# Shaping a nanobody against an ABC transporter ATP-binding protein

The target, an ABC transporter ATP-binding protein from Bacillota: MAFPFLKVEGLSLTLKGEPILKNVSLEAYPGEVVGIVGRNGSGKSMLFKCIAGLVTPQSGEVWVGDFDVVKKRRFPPDFGALIEKPGFIGSLSAYENLKILASIQGKIGRAEIMEALRIVGLEHAARTKVRKFSVGMKQRLGIAQAFMERPKLLLLDEPTSGLDADGVAMLHDLVKRLKAEGVTILLTSHIREDIEALSDRVLQMDRGSLVGSMSRSVIRRSDERRE

The starting nanobody, numbered sequentially along its chain: QVQLQESGGGLVQAGSSLRLACAATGSIFSFLLMGWYRQAPGKQRGMVAIIANSGITYYADSVKGRFTISRDNAKNTVYLQMNSLKPEDTATYYCHALRAFGGGMLSDEYPYWGQGTQVTVSS

Structure prediction before any mutation:
């Protein structure tokens, strides 16, 4: 029997009297890539923040494996995320930033950190202070920190934003590899090609609610083109 | 409603010591990083020292060997022991804290800052 690795049930959030999330429910399974689409302000980033334990909803549940995020109010174990614009310590190098993050769990060392930097194309800048990084370099560093500890659940909020063509190709290859390794992945993108290339299932978000879904076979539109 | 409250600043002679403290209140979570930044008139705010919840520390080159950062995780408090103070250390010192790096290090809008405490070192 397959069990979801991520379970969100009845999640509602109101901030300053404004409903931001309205009874949101979803499940995601090992090796599944779930794309989430919707306009800016539809609640996608706020949903990710609730899953990450950064924002506490008024009601509902979030489970990452056996970890009750709402009750514990902290970052789940075996979890990685790139949510909104990454915020690094500008006066420290790329490597130093990742070393601090890796020290939280103590699961990885220098070799794994340097490999993550190589995969995202930053090995040449490992000792460069992040305040000197371009927007695209900060995005690549954010991707590196998100996967470097080999999480079982990965949230990627607009992961191709700020990347050149080589960076987009790198991100696509990375997601496909992590999916093949059994990682559960949720991602958002305003670029339809990203969603279509990567997603097994697509959920549509509108004004704080999930209002539709679509499977891989429908996403490919194979049936539409053969008709 | 997290608040960072600094204490321990003041006016001292060169060669003296001061100990700054910063307590975080109103938080139900631990911070990944706590630390101290400083800003002298006409200069940009710069990192002085930071300490992770794991105990890993980083210092600006100008204070290495003279300043020691420490933290008490149970009290959500960070300390800066400043020895052998120089007139160049004169600045407003700001407590800084970052919440846990929820995968991808939180954006610049999540760091917390104190209101600052003045340290003045006369020659």

All structures and binding outcomes here are computed predictions, not measurements.

## The CDR3 loop and its neighbors

Problem: Binder Phe101 and Gly104 graze target Phe75 and Gln145, respectively, while binder Met105 rests on target Gly87, Phe88 and Leu101. True or false: Phe101Leu+Gly104Leu+Met105Leu leaves predicted binding about equal?

Solution: True, so the starting design remains the current lead. The leucines reach target residues including Leu54, Ala81 and Ile83, but binder Tyr110 loses its hydrogen bond to target Lys49. Gains and losses may cancel.

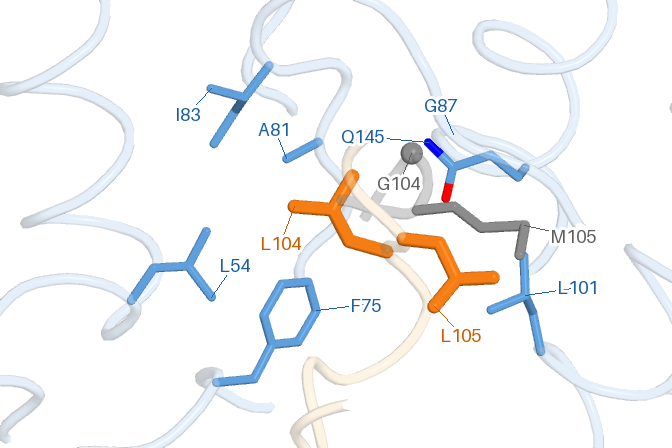
Met105Leu and Gly104Leu, old side chains gray and new ones orange, with target Ala81, Ile83 and Leu101 in blue. The close-ups each come from a single predicted structure, whose polar contacts are dashed; the discussion ignores those that don't recur across predictions.

Problem: Binder Ile50 touches target Ile89, Phe101 grazes target Phe75, and Tyr110 bonds to target Lys49. Is Ile50Leu+Phe101Leu+Tyr110Arg a gain, loss or wash?

Solution: A predicted wash. The leucines meet target Leu92 and Leu54, while the arginine finds no steady partner, suggesting that the bond to Lys49 is replaceable.

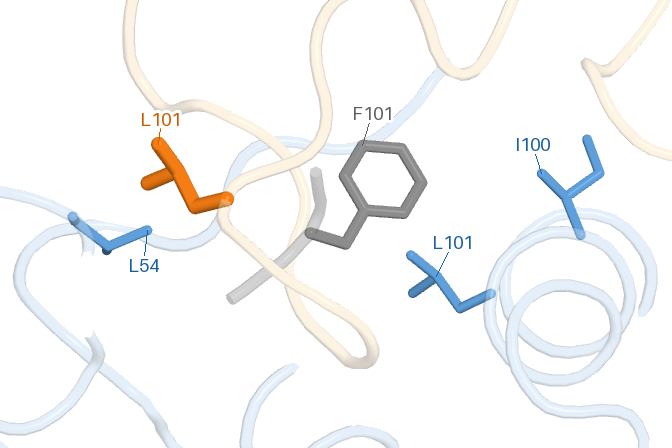
Phe101Leu with target Leu54, Ile100 and Leu101.

Problem: Binder Leu106 lies against target Leu54 and pairs backbones with target Gly87, while Tyr110 holds target Lys49. Does Leu106Lys+Tyr110Ile improve binding, or is it a liability?

Solution: It is a predicted liability. The lysine only brushes target Glu84 and Lys85, and the isoleucine hardly reaches target Leu54. Losing the leucine's hydrophobic contact and backbone bond plausibly loosens the loop.

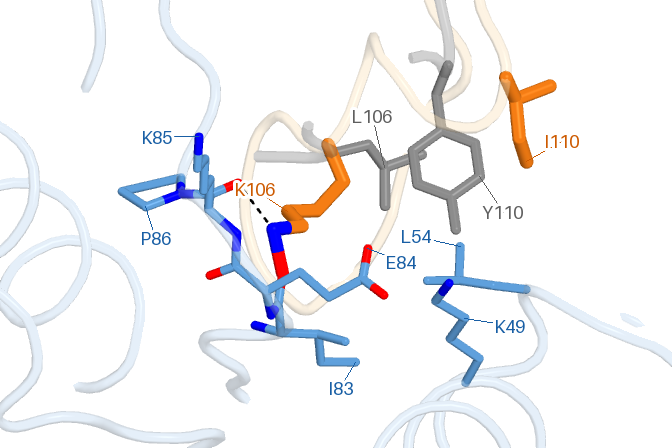
Leu106Lys+Tyr110Ile with target Lys49, Leu54, Glu84 and Lys85.

## CDR2 and the target helix around Ile100

Problem: Binder Ala52 sits just within reach of target Ile100. Is Ala52Glu harmful or helpful to the complex?

Solution: Very harmful, in the prediction. The binder cannot be placed reliably, so its new contacts are unknown. A larger, charged side chain probably fits poorly beside that hydrophobic isoleucine.

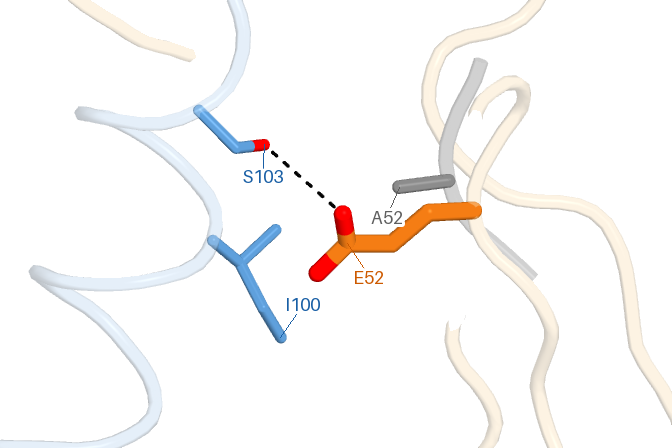
Ala52Glu with target Ile100 and Ser103.

Problem: Binder Tyr58 covers target Leu92, Glu96 and Ile100, and binder Leu106 engages target Leu54 and Gly87. What is Tyr58Ile+Leu106Ile likely to do to binding?

Solution: It is expected to diminish it. Binder Ile58 retains only target Leu92, while Ile106 keeps the backbone bond but shifts its packing from target Leu54 to Gly87 and Leu101. Either change could be responsible.

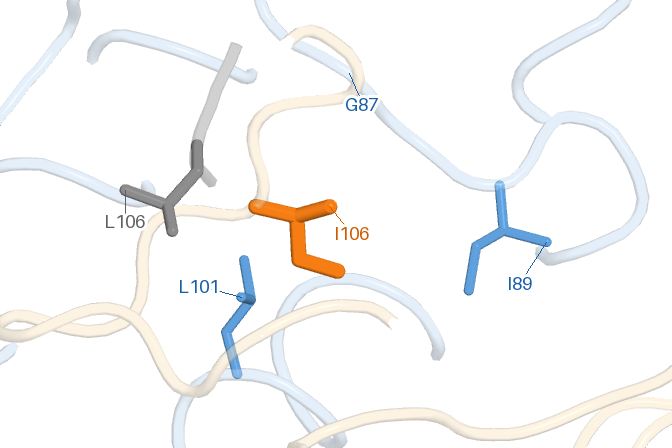
Leu106Ile with target Gly87, Ile89 and Leu101, the old binder overlaid on the new pose.

Problem: Binder Ile56 skims target Ser103, Ala100 has no steady partner, and Tyr110 bonds to target Lys49. True or false: the Ile56Leu+Ala100Val+Tyr110Gln design and the current lead are predicted to bind about equally?

Solution: False; predicted binding improves, and this becomes the current lead. Binder Leu56 settles against target Lys99 and Ile100, and binder Val100 against target Ile104. Better hydrophobic coverage of the helix may outweigh the glutamine's lack of contact. Binder Glu109 also no longer sits near the like charge of target Glu84.

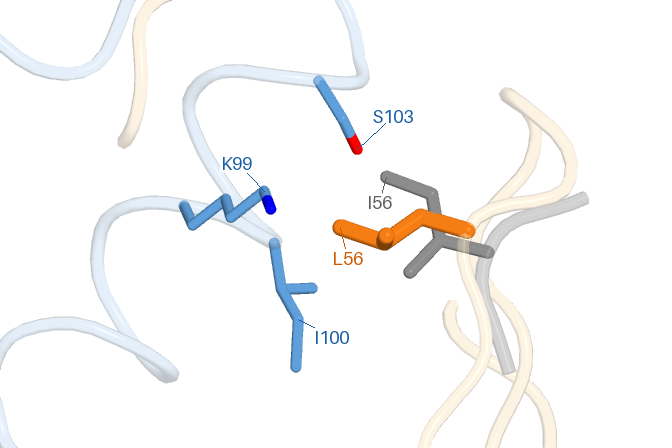
Ile56Leu with target Lys99, Ile100 and Ser103.

## CDR1 and the middle of CDR3

Problem: Binder Phe31 and Asn53 make no lasting contact, while Gly103 hovers near target Phe75, Phe79, Gln105, Gln145 and Glu149. Quick check on Phe31Asn+Asn53Ser+Gly103Thr: gain, loss or wash?

Solution: A predicted gain, and all three changes carry forward. Binder Asn31 stays unengaged, Ser53 brushes target Ile104, and Thr103 leans on target Glu149. Binder Gly104 and Ser107 gain backbone hydrogen bonds to target Gln145 and Lys85. Replacing a flexible glycine may steady the loop, though that change is not tested alone.

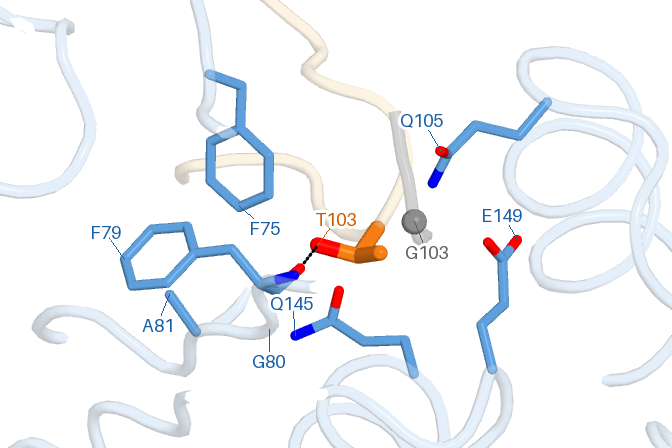
Gly103Thr with target Phe75, Gln145 and Glu149.

Problem: Binder Leu33 bridges target Ile89 and Ile100. Is Leu33Ile an improvement or a liability?

Solution: Neither, by prediction, so leucine stays. Isoleucine keeps only target Ile100, while binder Ala52 gains contact there and Met105 trades partners, perhaps compensating.

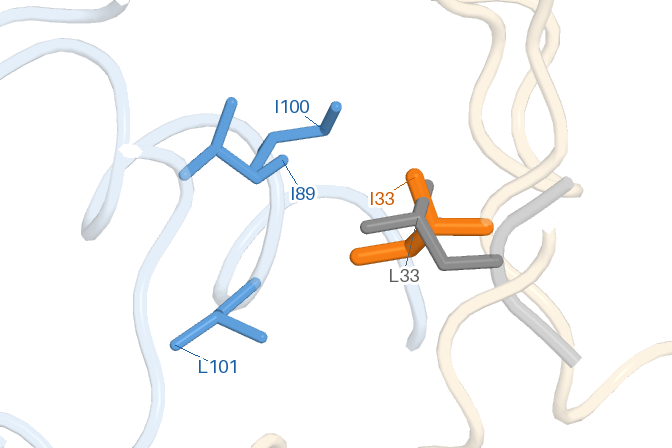
Leu33Ile with target Ile89, Ile100 and Leu101.

Problem: Binder Arg99 hydrogen-bonds to the backbone of target Leu54, and the backbone of binder Gly104 to target Gln145. Is Arg99Gly+Gly104Asp harmful or helpful?

Solution: Harmful, with a large predicted loss. Both bonds vanish and the binder shifts, leaving the glycine and aspartate just grazing target Leu101 and Lys85. Removing an anchor, placing a charge near hydrophobic surface, or both could explain it.

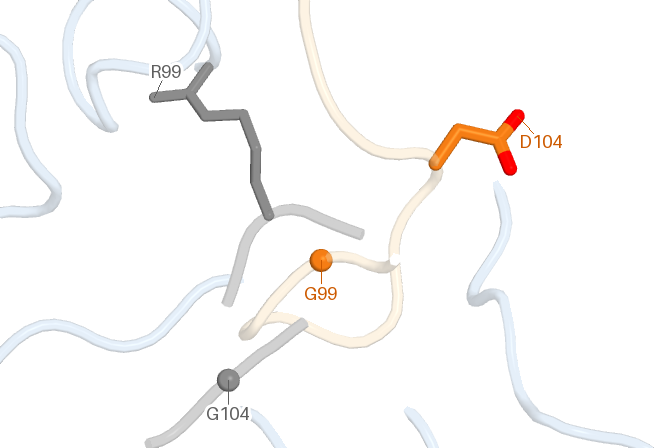
Arg99Gly+Gly104Asp, with the old binder overlaid on the new pose.

## The CDR2 contacts with target Leu92 and Ser103

Problem: Binder Ser54 hydrogen-bonds to target Ser103, Tyr58 spans target Leu92, Glu96 and Ile100, and binder Glu109 lacks a steady partner. What is Ser54Glu+Tyr58Met+Glu109Asp likely to do?

Solution: Predicted binding falls sharply. The glutamate bonds to the backbone of target Ile104 instead, methionine keeps tyrosine's partners and adds target Lys99, and aspartate stays unengaged. These contacts do not readily explain the drop, though packing against target Glu84, Pro86 and Ile89 is lost elsewhere.

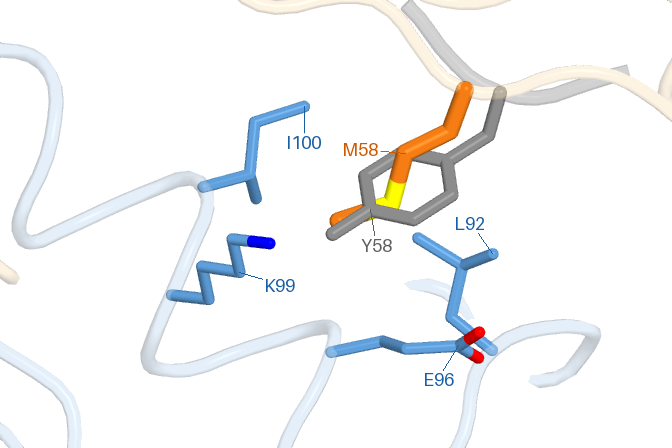
Tyr58Met with target Leu92, Glu96, Lys99 and Ile100.

Problem: Tyr58Phe removes the hydroxyl from the ring lying on target Leu92, Glu96 and Ile100. True or false: predicted binding stays about equal?

Solution: True, and the current lead keeps tyrosine. Phenylalanine touches the same residues, so the hydroxyl appears to add little.

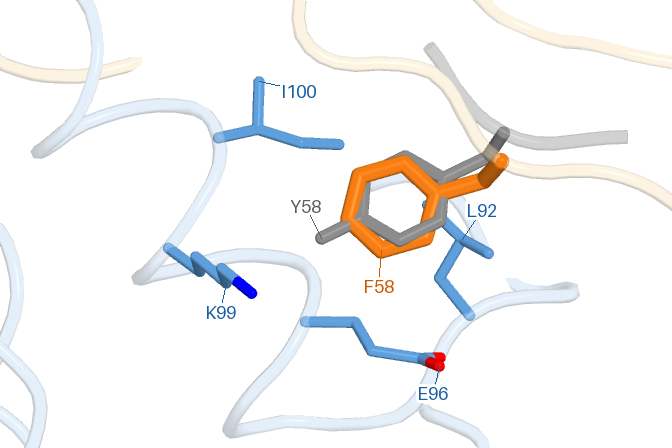
Tyr58Phe with target Leu92, Glu96 and Ile100.

## CDR3 and the patch around target Phe75 and Ile83

Problem: Binder Gly104 holds target Gln145 through a backbone hydrogen bond. Is Gly104Leu a gain, loss or wash?

Solution: A predicted gain, making this the current lead. Leucine keeps the bond and reaches target Ala81 and Ile83, probably filling hydrophobic space. Binder Thr103 and Met105 gain hydrogen bonds to target Gln145 and Gly87, although binder Ser107 loses contacts. The first design includes this change without a net gain, so its neighbors seem to matter.

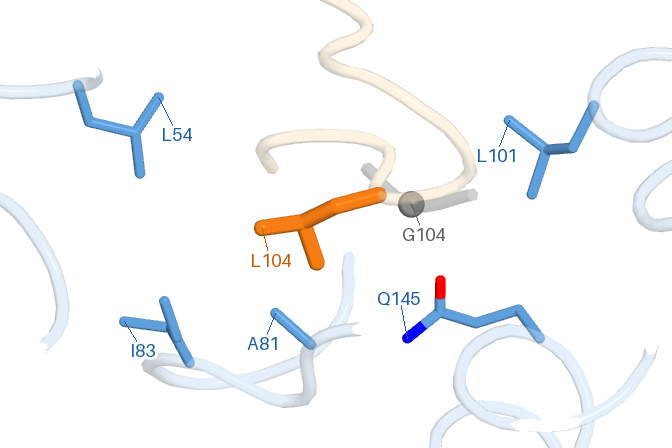
Gly104Leu with target Ala81, Ile83 and Gln145.

Problem: Binder Tyr58 covers target Leu92, Glu96 and Ile100; binder Thr103 engages target Gln145, Met148 and Glu149; binder Leu104 meets target Ala81, Ile83 and Gln145. Does Tyr58Ile+Thr103Asn+Leu104Met improve binding, or is it a liability?

Solution: Neither; it is predicted to be neutral and is not kept. Isoleucine retains tyrosine's partners this time. Asparagine bonds to the backbone of target Phe79, and methionine extends to target Leu54 and Phe75, possibly offsetting the lost bonds to Gln145.

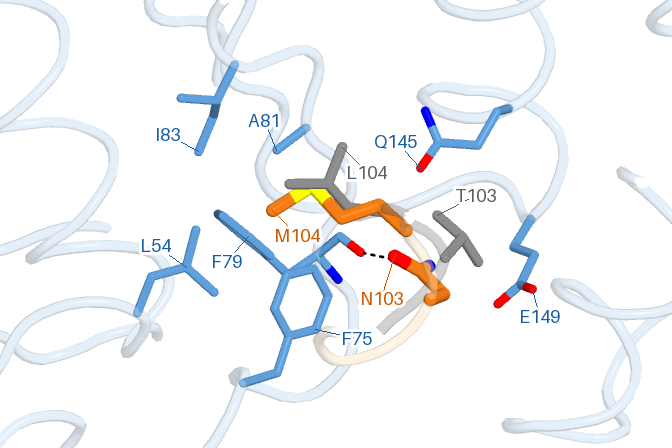
Thr103Asn and Leu104Met with target Phe75, Phe79, Ile83 and Gln145.

Problem: Binder Thr57 has no steady contact, and Phe101 rests on target Leu54 and Phe75. Is Thr57Ala+Phe101Leu harmful or helpful?

Solution: Helpful in the prediction, and both changes are kept. Alanine stays unengaged, leucine keeps the same partners, and binder Asp108 now touches the like-charged target Glu84. The contacts do not explain the gain, and earlier designs containing Phe101Leu come out neutral.

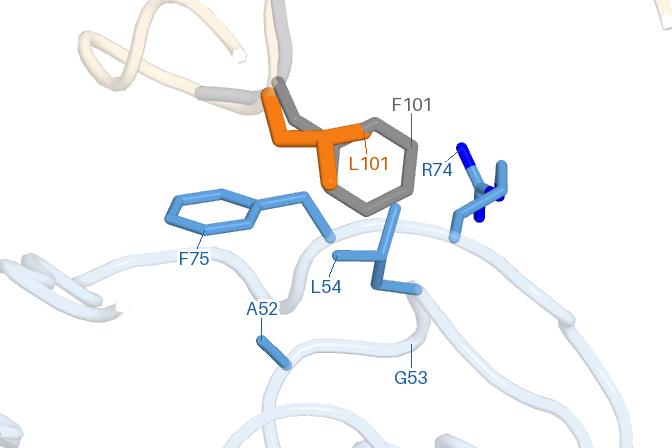
Phe101Leu with target Leu54, Arg74 and Phe75.

## The whole interface

The best design carries Phe31Asn+Asn53Ser+Ile56Leu+Thr57Ala+Ala100Val+Phe101Leu+Gly103Thr+Gly104Leu+Tyr110Gln. It is predicted to bind far better than the start, with a confidently modelled interface.

Its sequence: QVQLQESGGGLVQAGSSLRLACAATGSIFSNLLMGWYRQAPGKQRGMVAIIASSGLAYYADSVKGRFTISRDNAKNTVYLQMNSLKPEDTATYYCHALRVLGTLMLSDEQPYWGQGTQVTVSS

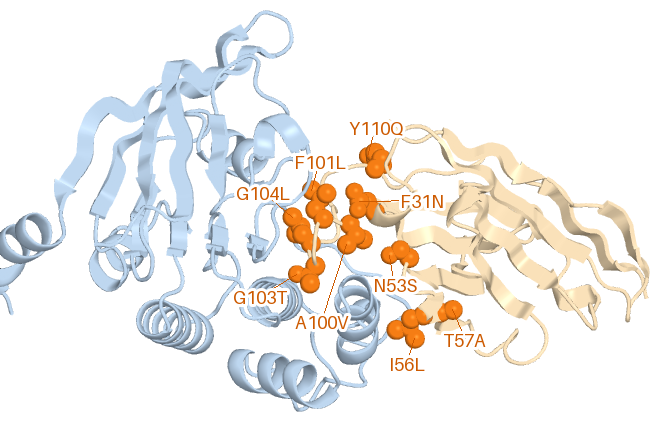
The final complex, target pale blue and binder pale orange, with changed side chains as orange spheres.

The predictions favor hydrophobic coverage of two target regions. Target Ile89, Leu92 and the helix around Ile100 take binder Leu33, Ile50, Leu56, Val100 and Met105, with a small alanine at 52 and tyrosine or phenylalanine at 58. The patch of target Leu54, Phe75 and Ile83 takes leucines at binder positions 101, 104 and 106; only Gly104Leu shows a benefit as a lone change. Small polar side chains complete the fit, with binder Ser54 and Thr103 hydrogen-bonding to target Ser103 and Gln145.

The predictions argue most clearly against glutamate at binder position 52. They also disfavor designs that add charge at 54, 104 or 106 or remove Arg99, although each of those changes comes bundled with others.